# Fitting a helical minibinder to a sulfur carrier protein

An exposed protein surface that mixes oily and charged side chains poses an awkward chemical problem: a binder has to cover the oily parts without stranding a charge away from water. The surface here belonged to the molybdopterin synthase sulfur carrier subunit from Obtectomera, and the binder was an 88-residue miniprotein. Nothing was measured in a lab; every structure and every outcome was computed.

Target sequence: MQTQQVRRRGYNMEIEHGVPVKLIFFAQSRELAGVRQTTINLPTKIAYQQLLNLIANRYNLESIKNNILLAKNEEVISDNCDIELRESDNIAVIPPLSGG

Starting binder: DVIKFVKSALQFFEFIMKEIGKGKYSSAVPVRLRIATRIEESLEEYYEILKNMSPDDENREEILRLLRIAIKLAKKLKKALKKVLKQQ

Computed backbone of the complex, before any changes:
Amino acid sequence: MQTQQVRRRGYNMEIEHGVPVKLIFFAQSRELAGVRQTTINLPTKIAYQQLLNLIANRYNLESIKNNILLAKNEEVISDNCDIELRESDNIAVIPPLSGG
Amino acid sequence: DVIKFVKSALQFFEFIMKEIGKGKYSSAVPVRLRIATRIEESLEEYYEILKNMSPDDENREEILRLLRIAIKLAKKLKKALKKVLKQQ
């Protein structure tokens, strides 16, 4: 398995472990973020609020942040739990009901 | 509007899930279970209709994903409500 050496080299260049996770944006969150989906490296364990703050800051969602729902692999995430992330996980960034 | 319906369903389901997590049980549990069941049935009908339309529309795939998320939350909520009902 040749990919192990590449992954180890990537991890050695960064102090903190991260895994590639796909973010998927919808409707208002897509319009604000400017993309339908993207892949970013995230810590394998992260608190819900930390993940939400990171996404909102990086993808221009601060104005709707407190009303966003996050779903991991199509299951809504509880906002009072730590989140465990694995390579190739999907996070849906669902915006609030709004008049536009 | 399917997207508006799905987002309303998600908000309703999440609200009830939070109430259950607080341990505050309502005498409305059987009614809430029936409402969640009816909403899930509507979500599944929308899903089947959209699934059988042309697969080339990327808005279709977006809506199908939202429907899957809502259906999964509906099933989780129904399971939680059934557990509460059996404890009463």
């Amino acid at each position: 398995m040749q990919t192990q050496q590449v992954r180890r080299r990537g991890y050695n260049m960064e102090i903190e472990h991260g895994v590639p996770v796909k973010l998927i944006f919808f409707a208002q969150s897509r319009e604000l973020a400017g993309v339908r989906q993207t892949t970013i490296n995230l810590p394998t364990k992260i608190a819900y609020q930390q993940l939400l703050n990171l996404i909102a800051n990086r993808y221009n969602l601060e104005s709707i942040k407190n009303n966003i729902l996050l779903a991991k692999n199509e299951e809504v995430i509880s906002d009072n739990c730590d989140i465990e992330l694995r390579e190739s996980d999907n996070i849906a960034v669902i915006p609030p009901l709004s008049g536009g | 509007d399917v997207i508006k319906f799905v987002k309303s369903a998600l908000q309703f389901f999440e609200f009830i899930m939070k109430e259950i997590g607080k341990g505050k049980y309502s005498s409305a549990v059987p009614v809430r279970l029936r409402i969640a069941t009816r909403i899930e049935e509507s979500l599944e009908e929308y899903y089947e209709i959209l699934k059988n339309m042309s697969p080339d529309d990327e808005n279709r795939e977006e809506i199908l994903r939202l429907l899957r998320i809502a259906i999964k939350l509906a099933k989780k909520l129904k399971k939680a409500l059934k557990k509460v009902l059996k404890q009463q």

The binder met the target through helix 1 and helix 3. Across from them lay the target's nonpolar strand residues I24, F26, L69, A71 and I94, with R30, R36, E74 and D79 supplying charges. Each step was built on the best design so far, the working design, and compared with it.

Step 1. L66->V + I69->K changed two residues of binder helix 3. L66 had rested on target F26 and I94, and I69 on target A71, E74 and I94. Our model suggested that the pair severely hindered recognition of the target, and it was discarded. The variant could not be placed reliably, so its contacts were unknown. Shortening one oily side chain and charging another probably spoiled the hydrophobic center, though the blame could not be divided.

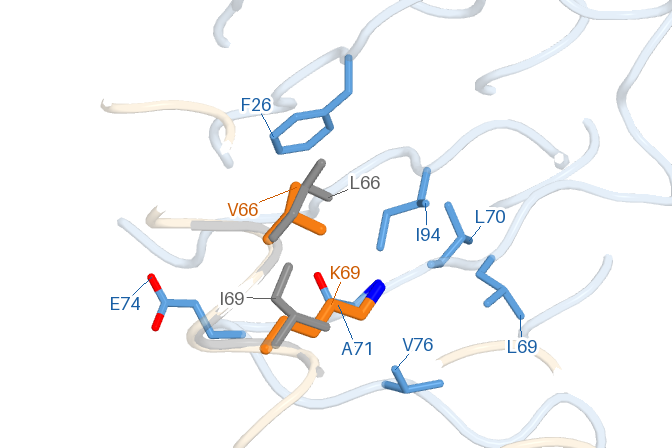
L66->V + I69->K laid onto the earlier design's pose near target F26, A71 and I94, with old side chains gray, new ones orange and target residues blue. Here and below, any dashes link polar atoms that lie close in one sampled model; the description keeps to bonds found in a majority of the models.

Step 2. K4->G removed a helix 1 side chain that only grazed target L97. The takeaway was that predicted binding held steady, and K4 stayed. Glycine brushed L97 too, which suggested that the lysine had contributed little.

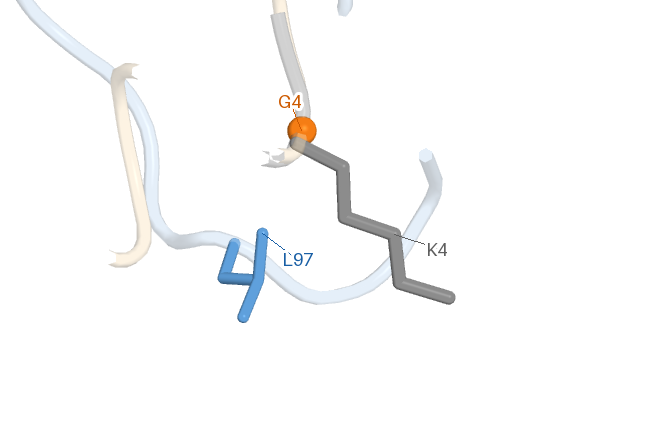
K4->G beside target L97.

Step 3. I3->E + K72->R altered both helices. Binder I3 had no lasting target contact, while K72 lay against target E74 in a salt bridge. The resulting binder was predicted to be tighter than the working design, and both mutations were carried forward. E3 lightly touched target A27. R72 kept the bridge and added a hydrogen bond to the backbone of target N73. Arginine's broad guanidinium group can serve several acceptors at once, a plausible advantage here, but neither mutation was tested alone.

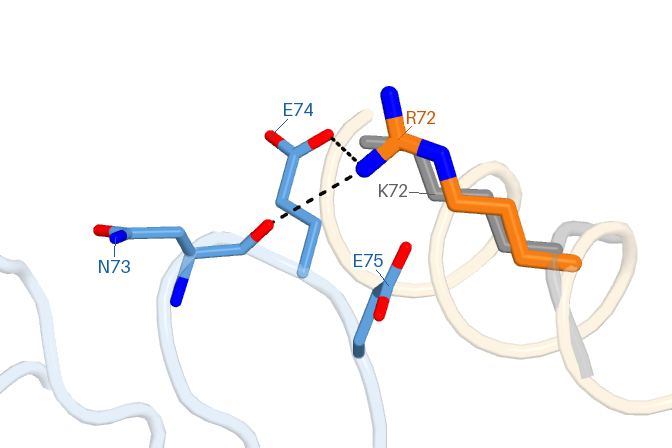
K72->R with target N73, E74 and E75.

Step 4. Q11->H replaced a helix 1 glutamine that leaned on target L97. With this variant, binding was expected to increase, and H11 joined the working design. The histidine touched target L69, P96 and L97 and hydrogen-bonded to the backbone of P95. A compact ring with polar nitrogens seemed to suit a spot where nonpolar side chains surround exposed backbone.

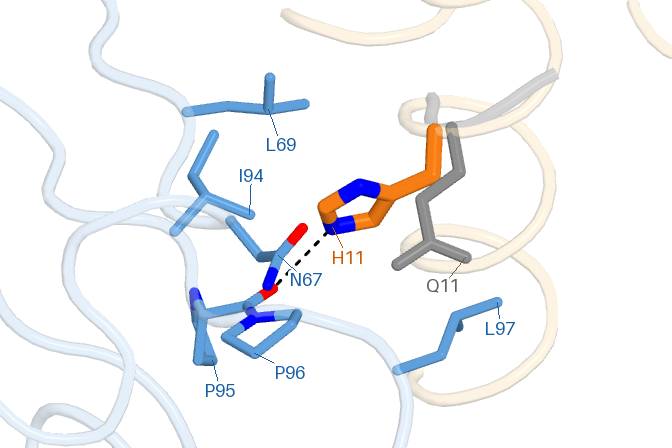
Q11->H among target L69, P95, P96 and L97.

Step 5. R65->N shortened a helix 3 residue that stretched over target I24 and F26 and formed a salt bridge with E74. Our model suggested that this hindered recognition, so R65 was retained. Asparagine kept only the F26 contact. Arginine had apparently done two jobs, covering nonpolar surface with its long stem and pairing with the acid at its tip.

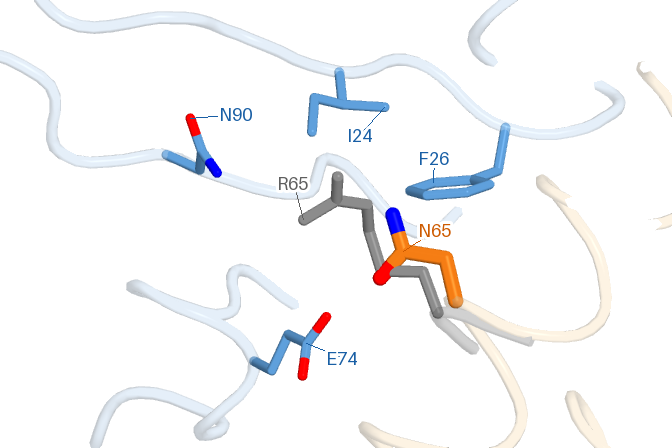
R65->N near target I24, F26 and E74.

Step 6. G21->R added a side chain farther along helix 1, where glycine had made no consistent contact. The takeaway was that predicted binding improved, and R21 was adopted. It hydrogen-bonded to target S78, next to the acidic D79. The gain may have come from reaching this polar loop, or partly from replacing a glycine, which tends to destabilize helices.

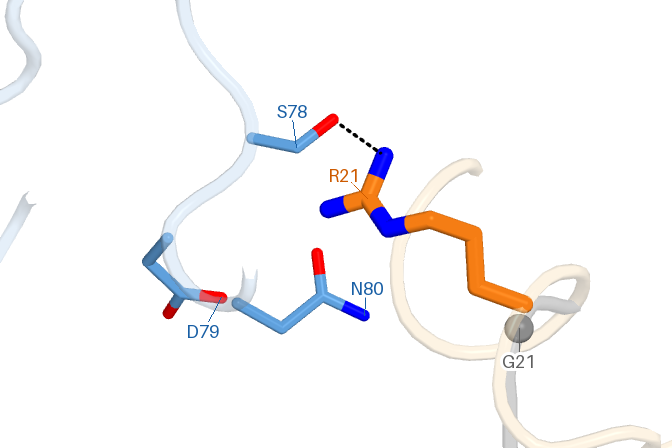
G21->R beside target S78, D79 and N80.

Step 7. E3->A trimmed a binder glutamate that skimmed target F26 and A27. The variant was modelled as binding about as tightly as the working design, which kept E3. Alanine made no steady contact, and binder R21 traded its S78 hydrogen bond for a salt bridge with target D79. The glutamate seemed dispensable, a hint that R72 had mattered more in step 3.

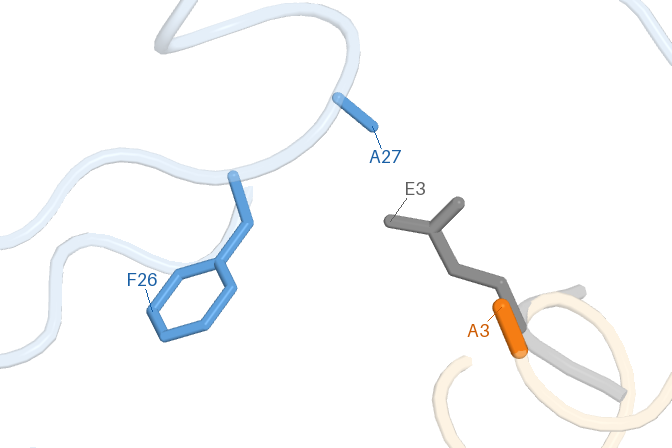
E3->A near target F26 and A27.

Step 8. R68->H + R72->V replaced two helix 3 arginines, both salt-bridged to target E74. R72 also touched target E75 and hydrogen-bonded to the E74 backbone. Binding was expected to fall sharply, and the pair was dropped. H68 still touched and hydrogen-bonded to E74, but V72 hardly reached it. Losing two bridges at once was the likely cause, and a new one from binder K76 to target E75 did not make up for them.

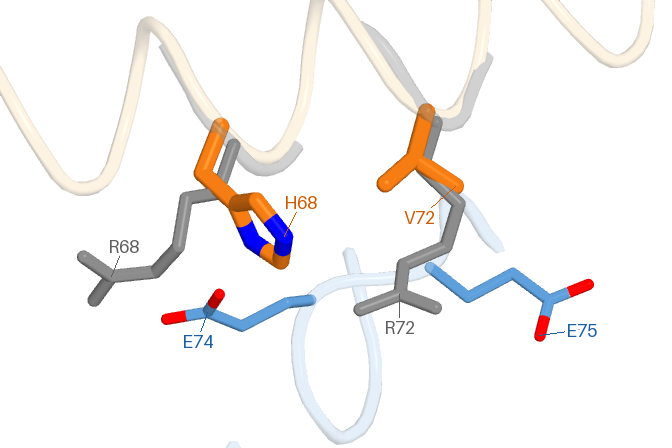
R68->H + R72->V facing target E74 and E75.

Step 9. E14->D + R72->F shortened a binder acid resting on target L69 and exchanged the arginine paired with target E74. Our model suggested poorer recognition, and neither mutation was kept. D14 still met L69, while F72 lay against target E75, and binder K76 again bridged to E75. Phenylalanine offered E74 neither a charge nor a hydrogen bond, which probably hurt, although a cost from D14 could not be excluded.

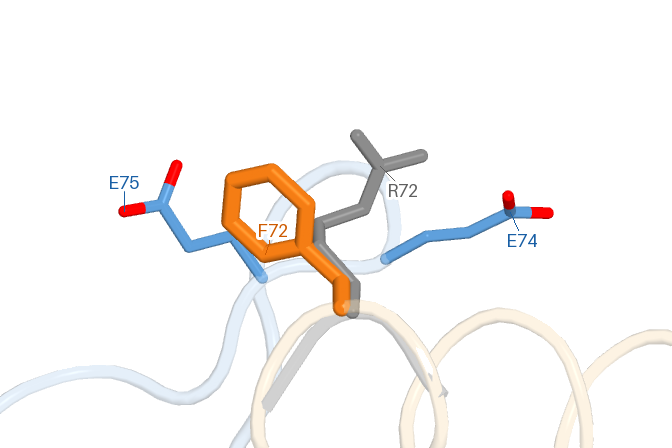
R72->F next to target E74 and E75.

Step 10. E3->R reversed the charge of the binder residue at the fringe of target F26 and A27. The takeaway was that predicted binding deteriorated, so E3 remained. R3 found no stable partner, while binder R21 gained a bridge to target D79 and R72 a bond to the N73 backbone. These contacts did not explain the decline. Since alanine had been tolerated, repulsion from nearby target R30 was one possibility.

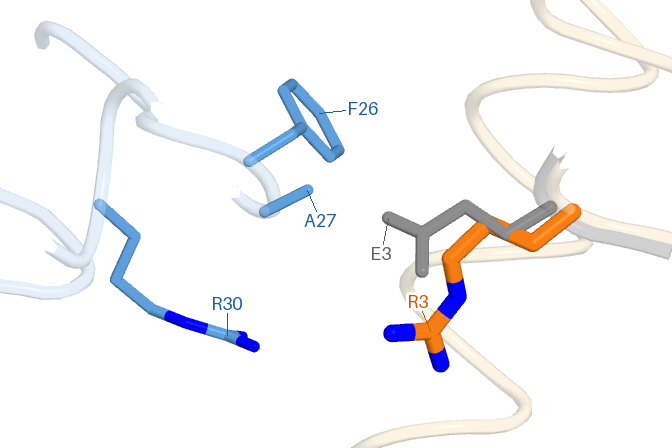
E3->R near target F26, A27 and R30.

Step 11. I69->V took a single carbon from the helix 3 residue seated against target A71, E74 and I94. The result was a looser binder in the prediction, and I69 was preserved. Valine reached A71 and E74 but lost I94. Because both side chains are nonpolar and branched, the likeliest explanation was a small gap in the hydrophobic packing.

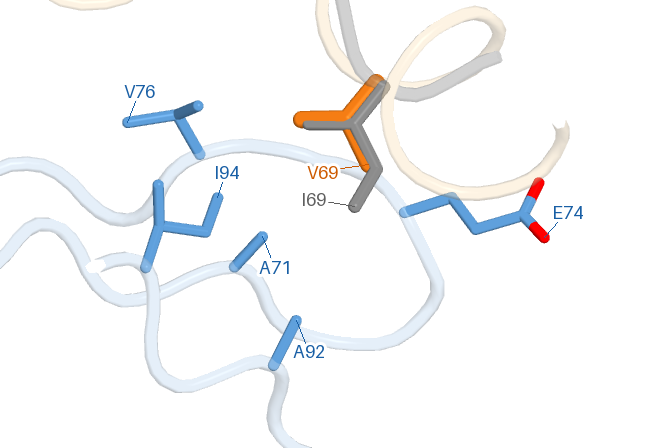
I69->V with target A71, E74 and I94.

Step 12. K4->N + L66->Y changed a binder lysine then touching target G100 and the leucine over target F26 and I94. Binding was expected to stay level, and the working design was unchanged. N4 had no regular contact, while Y66 held both of leucine's partners. Its neighbors shifted: binder I69 lost target I94, E62 lost F26 but leaned on R36, and E3 gained a bridge to R30. The ring appeared to fit, with gains and losses perhaps cancelling.

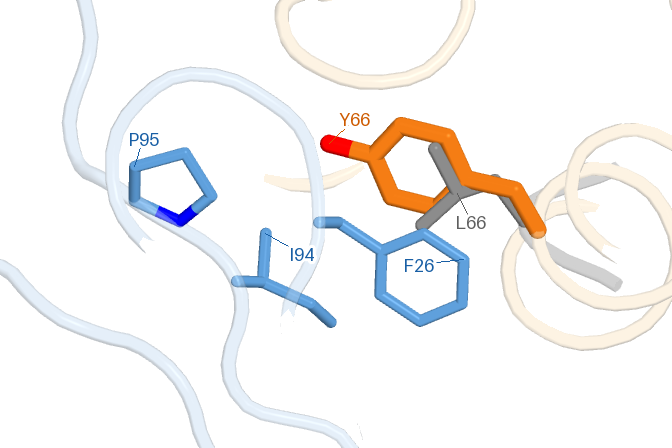
L66->Y against target F26, I94 and P95.

Step 13. H11->Y enlarged the binder ring that touched target L69 and L97 and bonded to the P95 backbone. Our model suggested that this impaired recognition, so H11 stayed. Tyrosine hydrogen-bonded to the backbones of target N67, I94 and P95 and lay against L69 and P96, but no longer L97. The extra bonds made the result hard to explain from contacts; the larger ring may have fitted less comfortably.

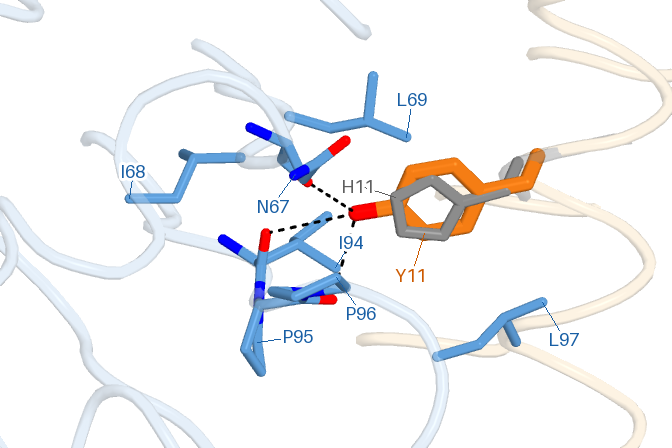
H11->Y among target N67, L69, I94, P95 and P96.

Step 14. K7->I swapped out a helix 1 lysine that at this point rested on target P95. The takeaway was better predicted binding, and I7 entered the working design. Isoleucine contacted both I94 and P95 on the target. A hydrophobic side chain presumably covered this nonpolar patch without the cost of drawing a charge out of water.

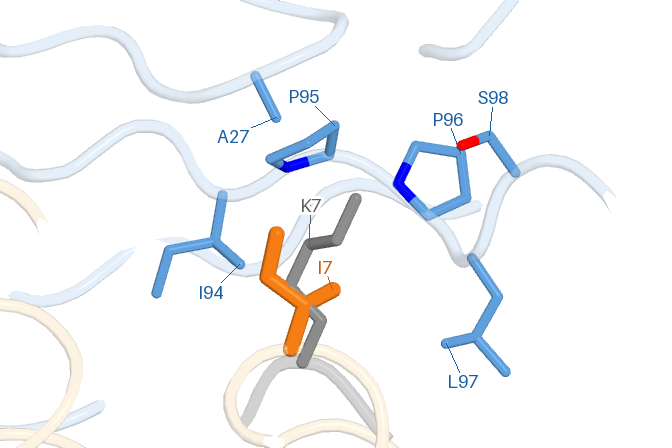
K7->I beside target I94, P95 and P96.

Step 15. E3->N + E58->Q neutralized two binder acids. E3 had sat against target A27, and E58, in helix 3, had formed a salt bridge with target R36. The variant was computed to bind about as tightly as the working design and was not adopted. N3 lost its contact, but Q58 stayed against R36 and hydrogen-bonded to it. A neutral polar partner seemed sufficient there, perhaps because binder E62 also paired with R36.

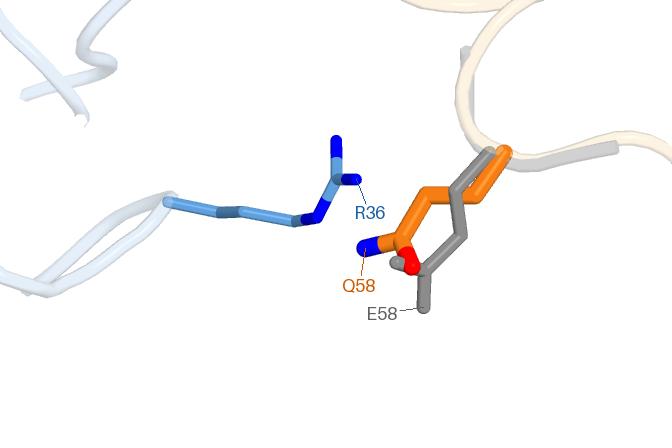
E58->Q with target R36.

Step 16. L10->Y + E62->W introduced two large aromatics. Binder L10 had touched target I94, while E62 lay on target F26 and bridged to both R30 and R36. Binding was expected to drop steeply, and the pair was set aside. Y10 still met I94, but W62 lay against target I24, R36 and Q37 with both bridges gone. Binder E14, E58 and R65 also lost packing contacts. Lost charge pairing and crowding were both plausible causes, and either mutation could have contributed.

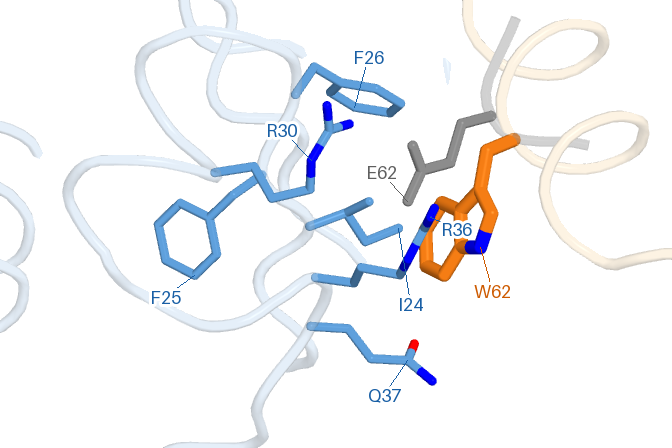
E62->W among target I24, F26, R30, R36 and Q37.

Step 17. I7->L rearranged the branching of the binder side chain on target I94 and P95. Our model suggested that recognition was essentially unaffected, and I7 was kept. Leucine held P95 but not I94. This implied that the benefit in step 14 came more from nonpolar character near P95 than from the particular contact with I94.

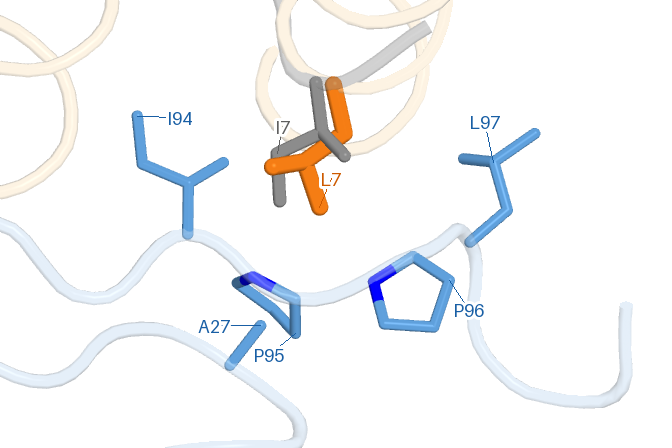
I7->L near target I94 and P95.

Step 18. I7->K + K18->E changed the binder isoleucine on target I94 and P95 along with a lysine that lightly touched target D79. The takeaway was that predicted binding deteriorated greatly, and neither mutation was carried forward. K7 only brushed target A27 and P95 through L97, E18 sat close to the like-charged D79, and binder E14 lost target V76. Undoing step 14 probably explained part of the fall, with repulsion between the acids likely adding to it.

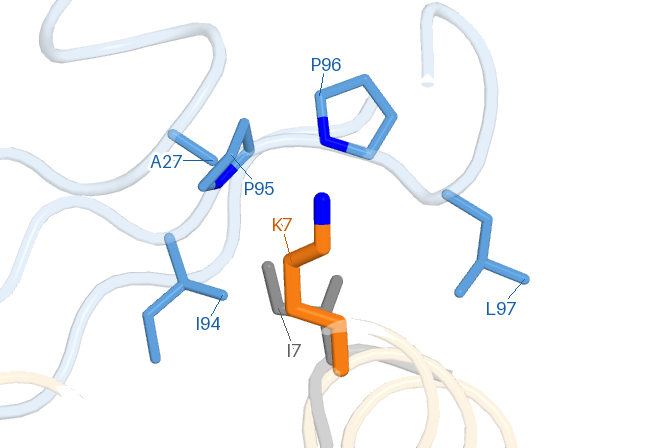
I7->K near target A27, I94, P95, P96 and L97.

The best design overall was the one from step 14, carrying I3->E + K7->I + Q11->H + G21->R + K72->R. Its interface was modelled with confidence, and it was predicted to bind far better than the starting design.

Final binder: DVEKFVISALHFFEFIMKEIRKGKYSSAVPVRLRIATRIEESLEEYYEILKNMSPDDENREEILRLLRIAIRLAKKLKKALKKVLKQQ

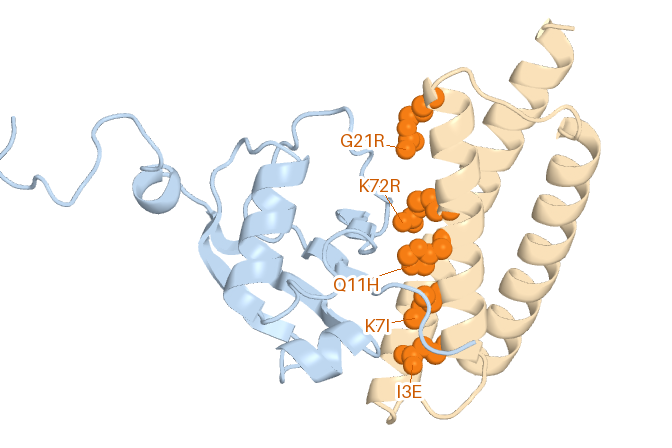
The whole final complex, with the target pale blue, the binder pale orange and side chains that differ from the start shown as orange spheres.

For this target, the predictions favored a well-filled hydrophobic center with charged partners around it. Binder L10, L66 and I69 covered target I94 and its neighbors. Position 69 preferred isoleucine to the shorter valine, whereas 66 appeared to have room for tyrosine. Along the target's P95 loop, position 7 did best with isoleucine or leucine, and position 11 with histidine over glutamine or tyrosine.

Around that center, the predictions favored long, positive side chains at binder 65, 68 and 72 facing target E74, with the clearest evidence for R65. They also favored arginine at 21, near target S78 and D79. Binder E62 paired with target R30 and R36, while 58 seemed content with glutamate or glutamine, and 3 and 4 were fairly permissive.

The single changes to avoid, by these predictions, were shortening 65 or 69, enlarging 11 to tyrosine, and placing a positive charge at 3 or 7. Evidence from paired mutations also argued against lysine at 69, stripping the charges at 68 and 72, bulky aromatics at 10 and 62 together, and an acid at 18 beside target D79.